The target is a DUF4426 domain-containing protein from Cellvibrionaceae.

Target sequence: MNLRHFPRLACVILLLSSSLAWAQKEIPSARELDESERSKTFGSYTVHFSVFNSAFVPPAVAEIYQINRARNQVLVNISVTQSKDGKTSLGLPAKVSGTAKNLIQQMQTLDFQTISEGEATYYIAPLKHTNEEVYNFAIQVIPEQSGTPLEVRFSRKLYVQEAE

Starting minibinder sequence: MTIEELLEKLEKAFEELKEKGPEGFDEIMRKAMDIVGKSKYKKSFSLAILVRDIFQEIVQDKGSFDVEEAIKIIKKLLEQ

Predicted structure:
């Protein structure tokens, strides 16, 4: 029997490489692995993407960035990092755009705002939804220093946050 | 809140999640985000995102996640 431990330290070490973003291996089945896909690599660049309920943002943080906290609203969070010579950057400046399309082809344009904290840059966009609604996201990221479009597509099933 | 107090409170939240597993995710996440909000740390969005990402790694790693290394990473963020 071969009992190989998952390398927990490797996950934490990736954080120590000066990036707040997580690297993740590509996983083959979208129907089973929607939430496990959190990044995609394009040469030296990695686009990080996550979708989380806006109500989990601390109220003080939401006030700073004028984020509306609502049970039926998620935030789409995008950042791009670059790895060179064994070092990974914080989130880089980029032009970020995208759409979210539900299963009946109703499309919303994502309105990204920039969050800059020190040298790290993030892009967030709100998306209102109904409970258990599935959205297909199409995101374009153009890092300012390269000008090369990086395109990511992913799906998420979205849940309305239960009352506290 | 001091940096030492913040790190200690977050460490306790991470250890609690390790013990409780995925069932505790939402309850313990709310505690952790309350800690983040009360910290008044100037990079509070970065801290919130990092804490959430650590929570996800803890539940994916099934209880052998290295909490001490996670705290070191947060400390580096806080020290800038």
């Amino acid at each position: 029997m071969n009992l190989r431990h998952f390398p927990r330290l490797a996950c934490v070490i990736l954080l120590l490489s000066s990036s707040l973003a997580w690297a993740q291996k590509e996983i083959p089945s979208a129907r089973e692995l929607d939430e496990s896909e959190r990044s995609k690599t394009f040469g030296s660049y990695t686009v990080h993407f996550s979708v989380f309920n806006s109500a989990f943002v601390p109220p003080a943080v939401a006030e700073i960035y004028q984020i509306n906290r609502a049970r039926n609203q998620v935030l789409v969070n995008i950042s791009v990092t670059q790895s060179k010579d064994g070092k990974t950057s914080l989130g880089l400046p980029a032009k970020v755009s995208g759409t979210a399309k539900n299963l009946i082809q109703q499309m919303q344009t994502l309105d990204f705002q920039t969050i800059s904290e020190g040298e790290a840059t993030y892009y967030i966009a709100p998306l209102k939804h109904t409970n258990e609604e599935v959205y297909n996201f199409a995101i374009q990221v153009i890092p300012e220093q390269s000008g090369t479009p990086l395109e990511v597509r992913f799906s998420r099933k979205l849940y309305v946050q239960e009352a506290e | 809140m001091t940096i030492e107090e913040l790190l200690e409170k977050l460490e306790k939240a991470f250890e609690e999640l390790k013990e409780k597993g995925p069932e505790g995710f939402d309850e313990i996440m709310r505690k952790a985000m309350d800690i983040v909000g009360k910290s008044k740390y100037k990079k509070s969005f970065s801290l919130a995102i990092l804490v959430r990402d650590i929570f996800q790694e803890i539940v994916q790693d099934k209880g052998s996640f290295d909490v001490e290394e996670a705290i070191k990473i947060i400390k580096k963020l806080l020290e800038q």

Every structure and binding outcome here is a computational prediction, and none has been measured in an experiment.

Q: What does F45M, in the binder's third helix, do?

A: Predicted affinity falls. Phe45 nestles among the target's Val61, Tyr65, Ile115, Tyr122 and Ile124. Methionine reaches target Val57 and Ile67 but gives up both Ile115 and Ile124, suggesting that a flexible chain fills this hydrophobic pocket less well than a ring. Phe45 stays.

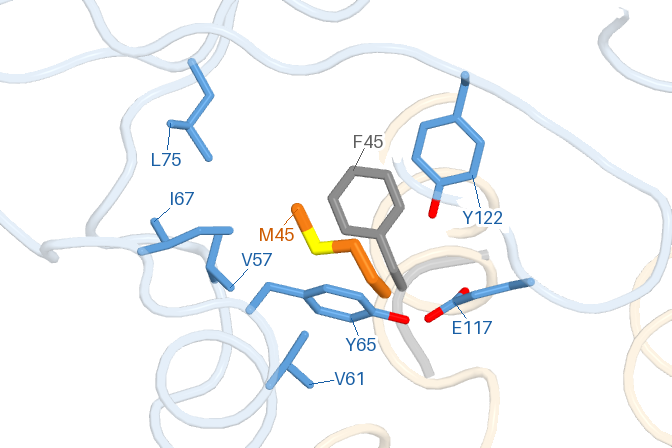
F45M near target Val61, Tyr65 and Tyr122, with the old side chain gray, the new one orange and target residues blue. Each close-up shows one of several predicted models, with close polar atoms joined by dashes; the description keeps to bonds found in a majority of the models.

Q: How does F45Y fare at the same position?

A: Predicted binding is improved. Tyrosine keeps all of phenylalanine's pocket contacts and adds a hydrogen bond to target Asn77. The likely advantage is a ring that still fits, with a hydroxyl that finds a polar partner. F45Y is carried forward.

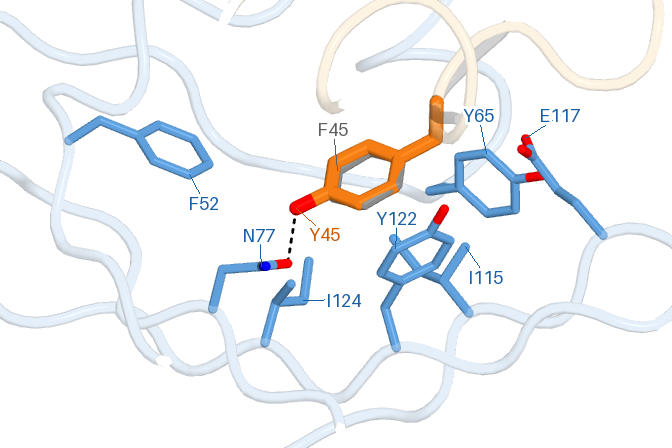
F45Y among target Tyr65, Asn77, Ile115, Tyr122 and Ile124.

Q: What follows from G37F+I49V, in the second and third helices?

A: This variant is expected to be a much weaker binder. Gly37 only grazes target Pro58 and Ala60, whereas Phe37 presses against target Phe56 through Pro59, and the binder's Met33 and Val36 lose Pro58. The smaller Val49 trades target Phe52 for Tyr122. Crowding at 37 or lost hydrophobic contact at 49 could be responsible, and neither mutation is kept.

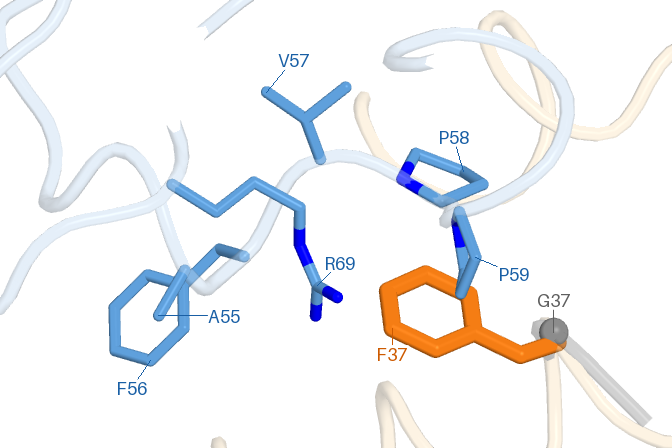
G37F beside target Phe56, Val57, Pro58 and Pro59, with the old binder overlaid on the new pose.

Q: What happens with S46Y+Q56R, both in the third helix?

A: The pair is predicted to be deleterious and is dropped. Ser46 hydrogen bonds to target Glu117 and Tyr122; Tyr46 touches target Leu90 and Tyr122 but keeps only the backbone bond to Glu117. Arg56 gains a salt bridge to target Glu35, yet replaces glutamine's hydrogen bond to target Arg38 with a nearby like charge. The binder's Glu57 also loses its salt bridge to Arg38. Either mutation could account for the decline.

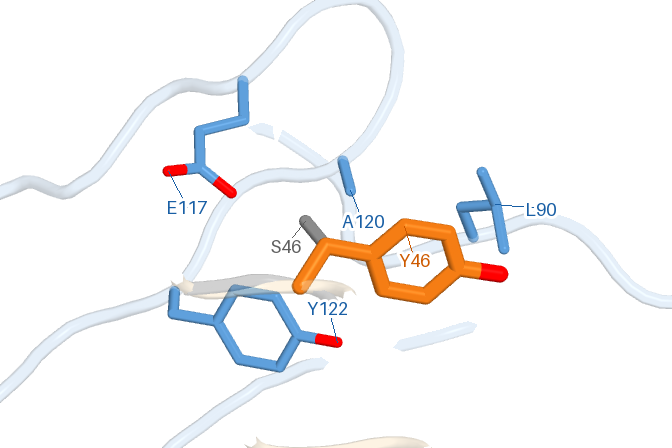
S46Y with target Leu90, Glu117 and Tyr122.

Q: How about K43Y+R52I, in the loop before the third helix and in the helix itself?

A: Predicted affinity rises. Tyr43 lies against target Glu117, as lysine does, and also reaches Gly118. Ile52 keeps arginine's contact with target Phe52 but not with Phe56. A compact hydrophobic side chain may suit that aromatic neighbor better than a charged one, though the step cannot separate the two mutations. Both join the best design so far.

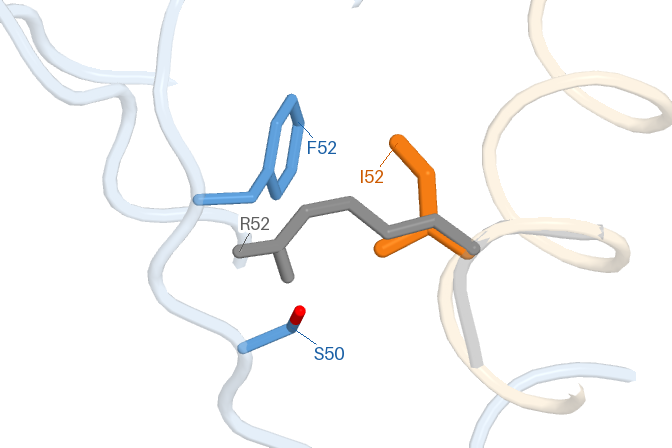
R52I near target Ser50 and Phe52, with the old binder overlaid on the new pose.

Q: Does D61E+K76I, in the loop after the third helix and in the fourth helix, change anything?

A: Predicted binding is unchanged. Neither position touches the target consistently before or after, which probably explains why a longer acid and a lost positive charge matter so little. The pair is not kept.

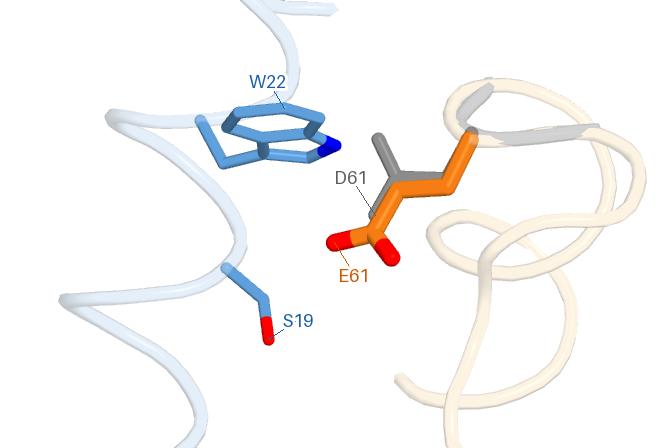
D61E with target Ser19 and Trp22, and the old binder overlaid on the new pose.

Q: What comes of I73Y+L77Y, two tyrosines in the fourth helix?

A: They are predicted to be neutral and are left behind. Neither original residue has a lasting contact with the target. Tyr73 picks up Phe6 in the target's N-terminal segment, while Tyr77 finds no regular partner. An extra aromatic contact out here appears to add little.

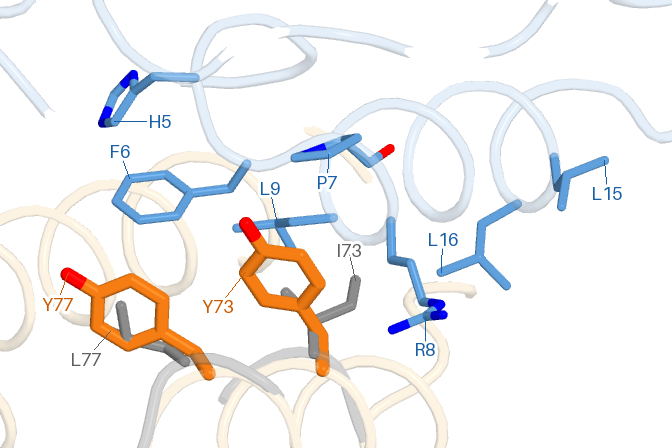
I73Y+L77Y with the target's N-terminal residues, including Phe6, Pro7 and Leu9.

Q: What is the effect of D53N+E69R, in the third and fourth helices?

A: Predicted affinity stays about level. Asp53 forms a salt bridge with target Arg38, whereas uncharged Asn53 only brushes Arg38 and Ser50. Position 69 makes no persistent contact with either charge. The bridge seems dispensable, perhaps because the binder's Glu57 also pairs with Arg38. Neither mutation is adopted.

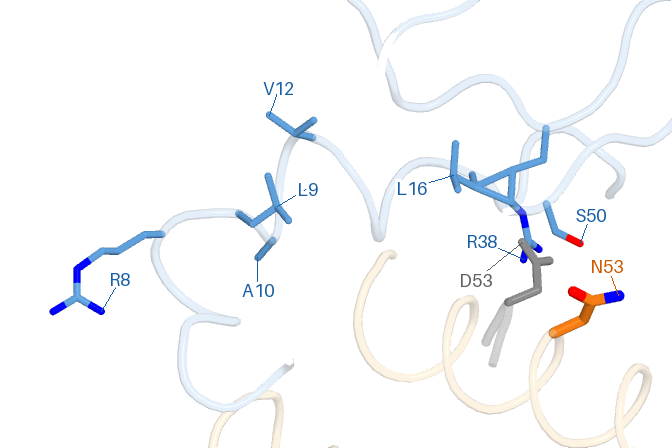
D53N with target Val12, Arg38 and Ser50.

Q: How does the binder respond to Y43I+E57M?

A: This pair is predicted to be neutral too. Ile43 keeps tyrosine's contact with target Glu117 but loses Gly118. Met57, in the third helix, still rests against target Arg38 but cannot form glutamate's salt bridge. So neither a ring at 43 nor this charge pair looks essential. Tyr43 and Glu57 remain.

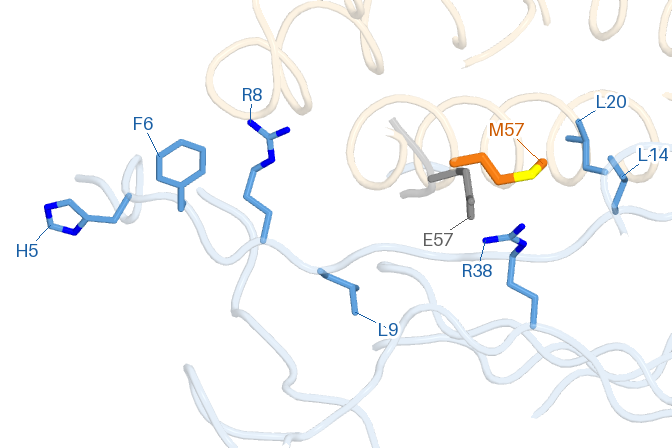
E57M with target Arg38 and N-terminal residues including Leu9 and Leu14.

Q: What does V36Y+Y43F, in the second helix and the following loop, bring?

A: Predicted binding is sharply reduced. Tyr36 touches target Pro58, just as valine does. Phe43 leaves target Glu117 and Gly118 for Ala60 and Val61, and the binder's Ser44 loses its backbone hydrogen bond to Glu117. Extra bulk at 36 may displace the loop, but the contacts cannot show which mutation is responsible. Both are discarded.

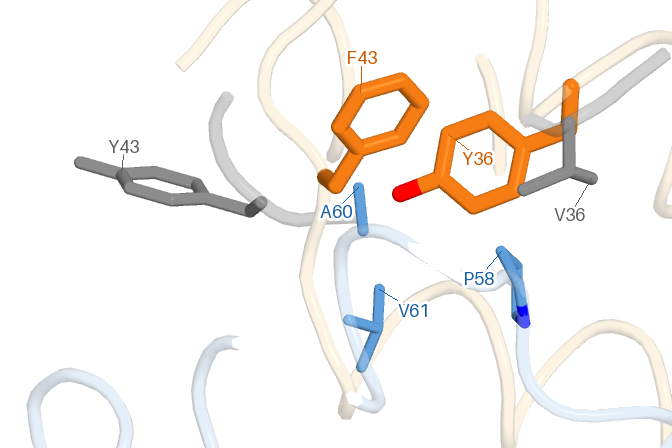
V36Y+Y43F near target Pro58, Ala60 and Val61, with the old binder overlaid on the new pose.

Q: What about S44L, just ahead of the third helix?

A: The result is expected to be a weaker binder. Leucine preserves serine's backbone hydrogen bond to target Glu117 and adds contact with Val61, while the binder's Gln56 slips off target Arg38. These contacts do not clearly explain the decline. Serine often caps the start of a helix, a role leucine cannot fill, and that may matter here. Ser44 stays.

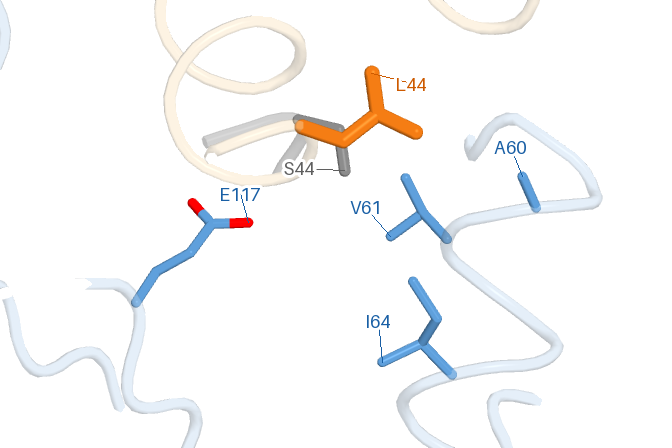
S44L with target Ala60, Val61, Ile64 and Glu117.

Q: Where does S46F+K76W, in the third and fourth helices, lead?

A: Predicted affinity falls steeply, and the pair is dropped. Phe46 touches target Leu9 and Tyr122 but lacks serine's side-chain hydrogen bonds to Glu117 and Tyr122. Trp76, unlike lysine, lies along the target's N-terminal segment between Leu3 and Arg8. Both aromatic replacements at 46 accompany reduced predicted binding, which suggests a need for a small polar residue, although neither is tested alone.

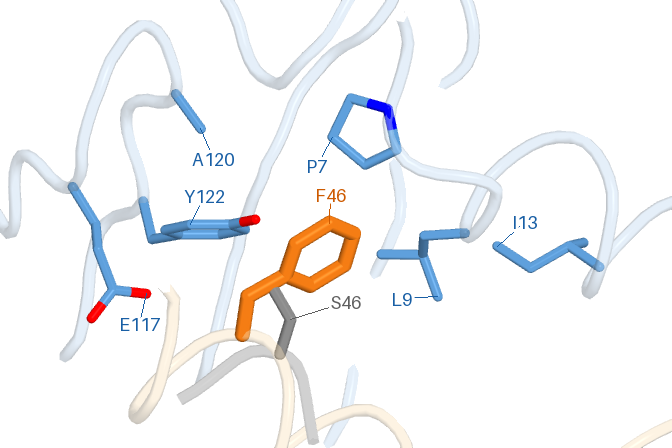
S46F with target Leu9, Glu117 and Tyr122.

Q: How does M33Y+F65M, in the second helix and the loop before the fourth, turn out?

A: It is predicted to be strongly deleterious and is set aside. Tyr33 keeps methionine's contact with target Pro58, adds Pro59 and hydrogen bonds to the backbone of target Phe56. However, the binder's Tyr45 loses target Ile124. Binder position 65 has no regular target partner either way. The larger residue at 33 may lever Tyr45 out of position, or losing Phe65 may disturb the binder's own fold.

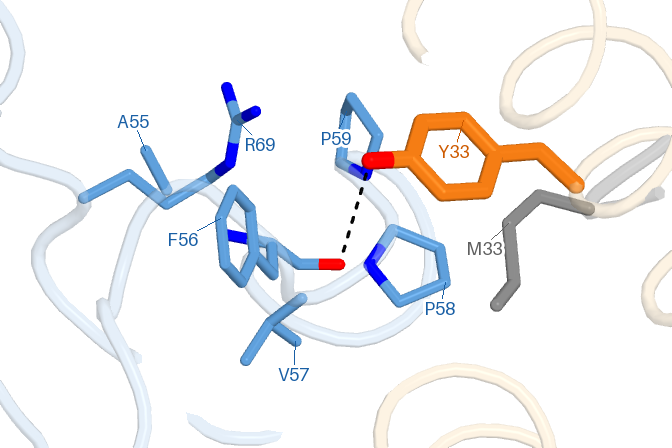
M33Y beside target Phe56, Pro58 and Pro59, with the old binder overlaid on the new pose.

Q: What does A48M+S64G, in the third helix and the loop after it, do?

A: This design is expected to be a stronger binder. Ala48 hardly reaches target Pro58, while Met48 extends among Phe52, Val57, Pro58 and Val61. The binder resettles, with Tyr43 moving from target Glu117 and Gly118 to Ala60 and Ile64. Position 64 of the binder stays out of regular contact. Filling a hydrophobic hollow is a plausible explanation, though Gly64 may contribute indirectly. Both mutations are carried forward.

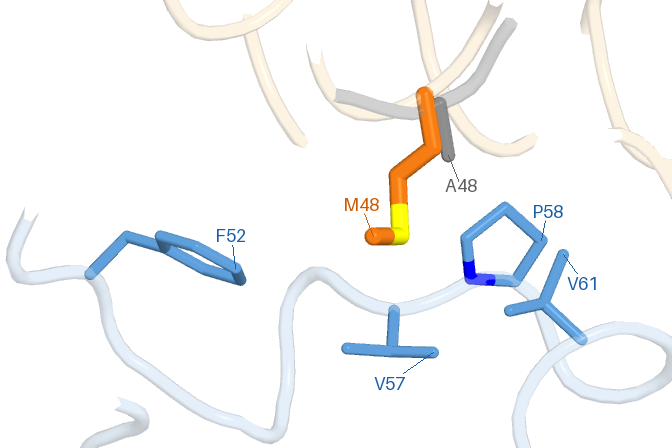
A48M among target Phe52, Val57, Pro58 and Val61.

Q: What results from D26N+I74T, in the second and fourth helices?

A: Predicted binding is essentially unchanged. Like aspartate, Asn26 leans on target Phe56 and hydrogen bonds to Gln161, so the negative charge seems unnecessary. Neither residue at 74 engages the target consistently. The best design so far stands.

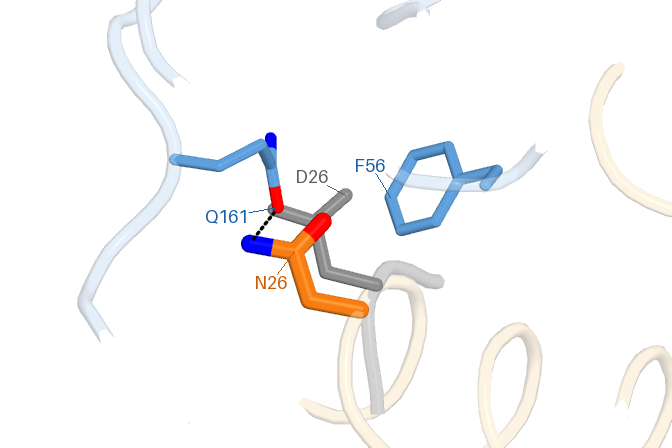
D26N with target Phe56 and Gln161.

Q: How does Q56F+G63E, in the third helix and the following loop, compare?

A: Predicted affinity holds roughly steady. The binder's new Phe56 lies against target Arg38 as glutamine does, so the ring finds no additional partner. Position 63 has no lasting target contact before or after. The pair is not kept.

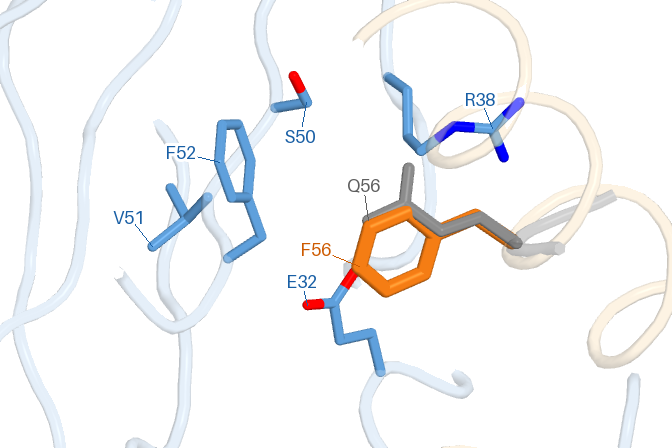
Q56F with target Glu32, Arg38 and Phe52.

The best design overall carries K43Y+F45Y+A48M+R52I+S64G. It is expected to be a much stronger binder than the starting design, and its interface is predicted with confidence.

Final sequence: MTIEELLEKLEKAFEELKEKGPEGFDEIMRKAMDIVGKSKYKYSYSLMILVIDIFQEIVQDKGGFDVEEAIKIIKKLLEQ

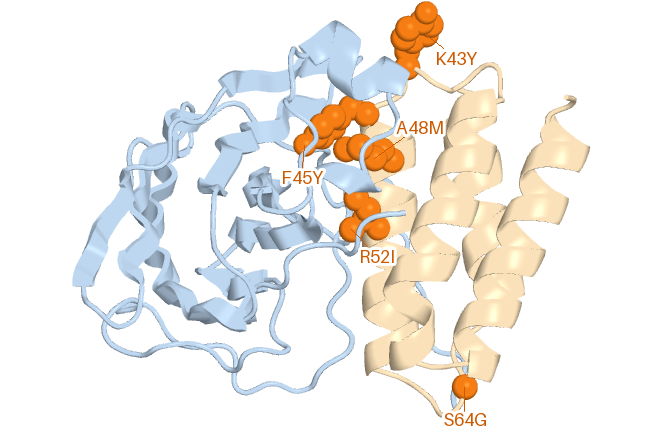
The final complex, with the target pale blue, the binder pale orange and side chains that differ from the start as orange spheres.

The predictions favor a binder anchored by its third helix. Position 45 does best with tyrosine, whose ring sits among target Tyr65, Ile115, Tyr122 and Ile124 while its hydroxyl bonds to Asn77. This is the only gain traced to a single mutation. Hydrophobic residues at 48, 49 and 52 cover target Phe52, with the long Met48 also reaching Val57, Pro58 and Val61. Serines at 44 and 46 supply hydrogen bonds to target Glu117.

Around this center, the binder's Asp26, Met29 and Arg30 meet target Phe56, and Met33 meets Pro58. Binder Asp53, Gln56, Glu57 and Gln60 surround target Arg38, where either salt bridge alone appears expendable.

The predictions argue against methionine at binder position 45 and leucine at 44. On the evidence of paired mutations only, they also disfavor aromatic bulk at 33, 36, 37 and 46, a smaller residue at 49, and a positive charge at 56 beside target Arg38. Extra contacts with the target's N-terminal segment bring no predicted benefit. The favored designs fill the central hydrophobic surface while preserving the hydrogen bonds beside it.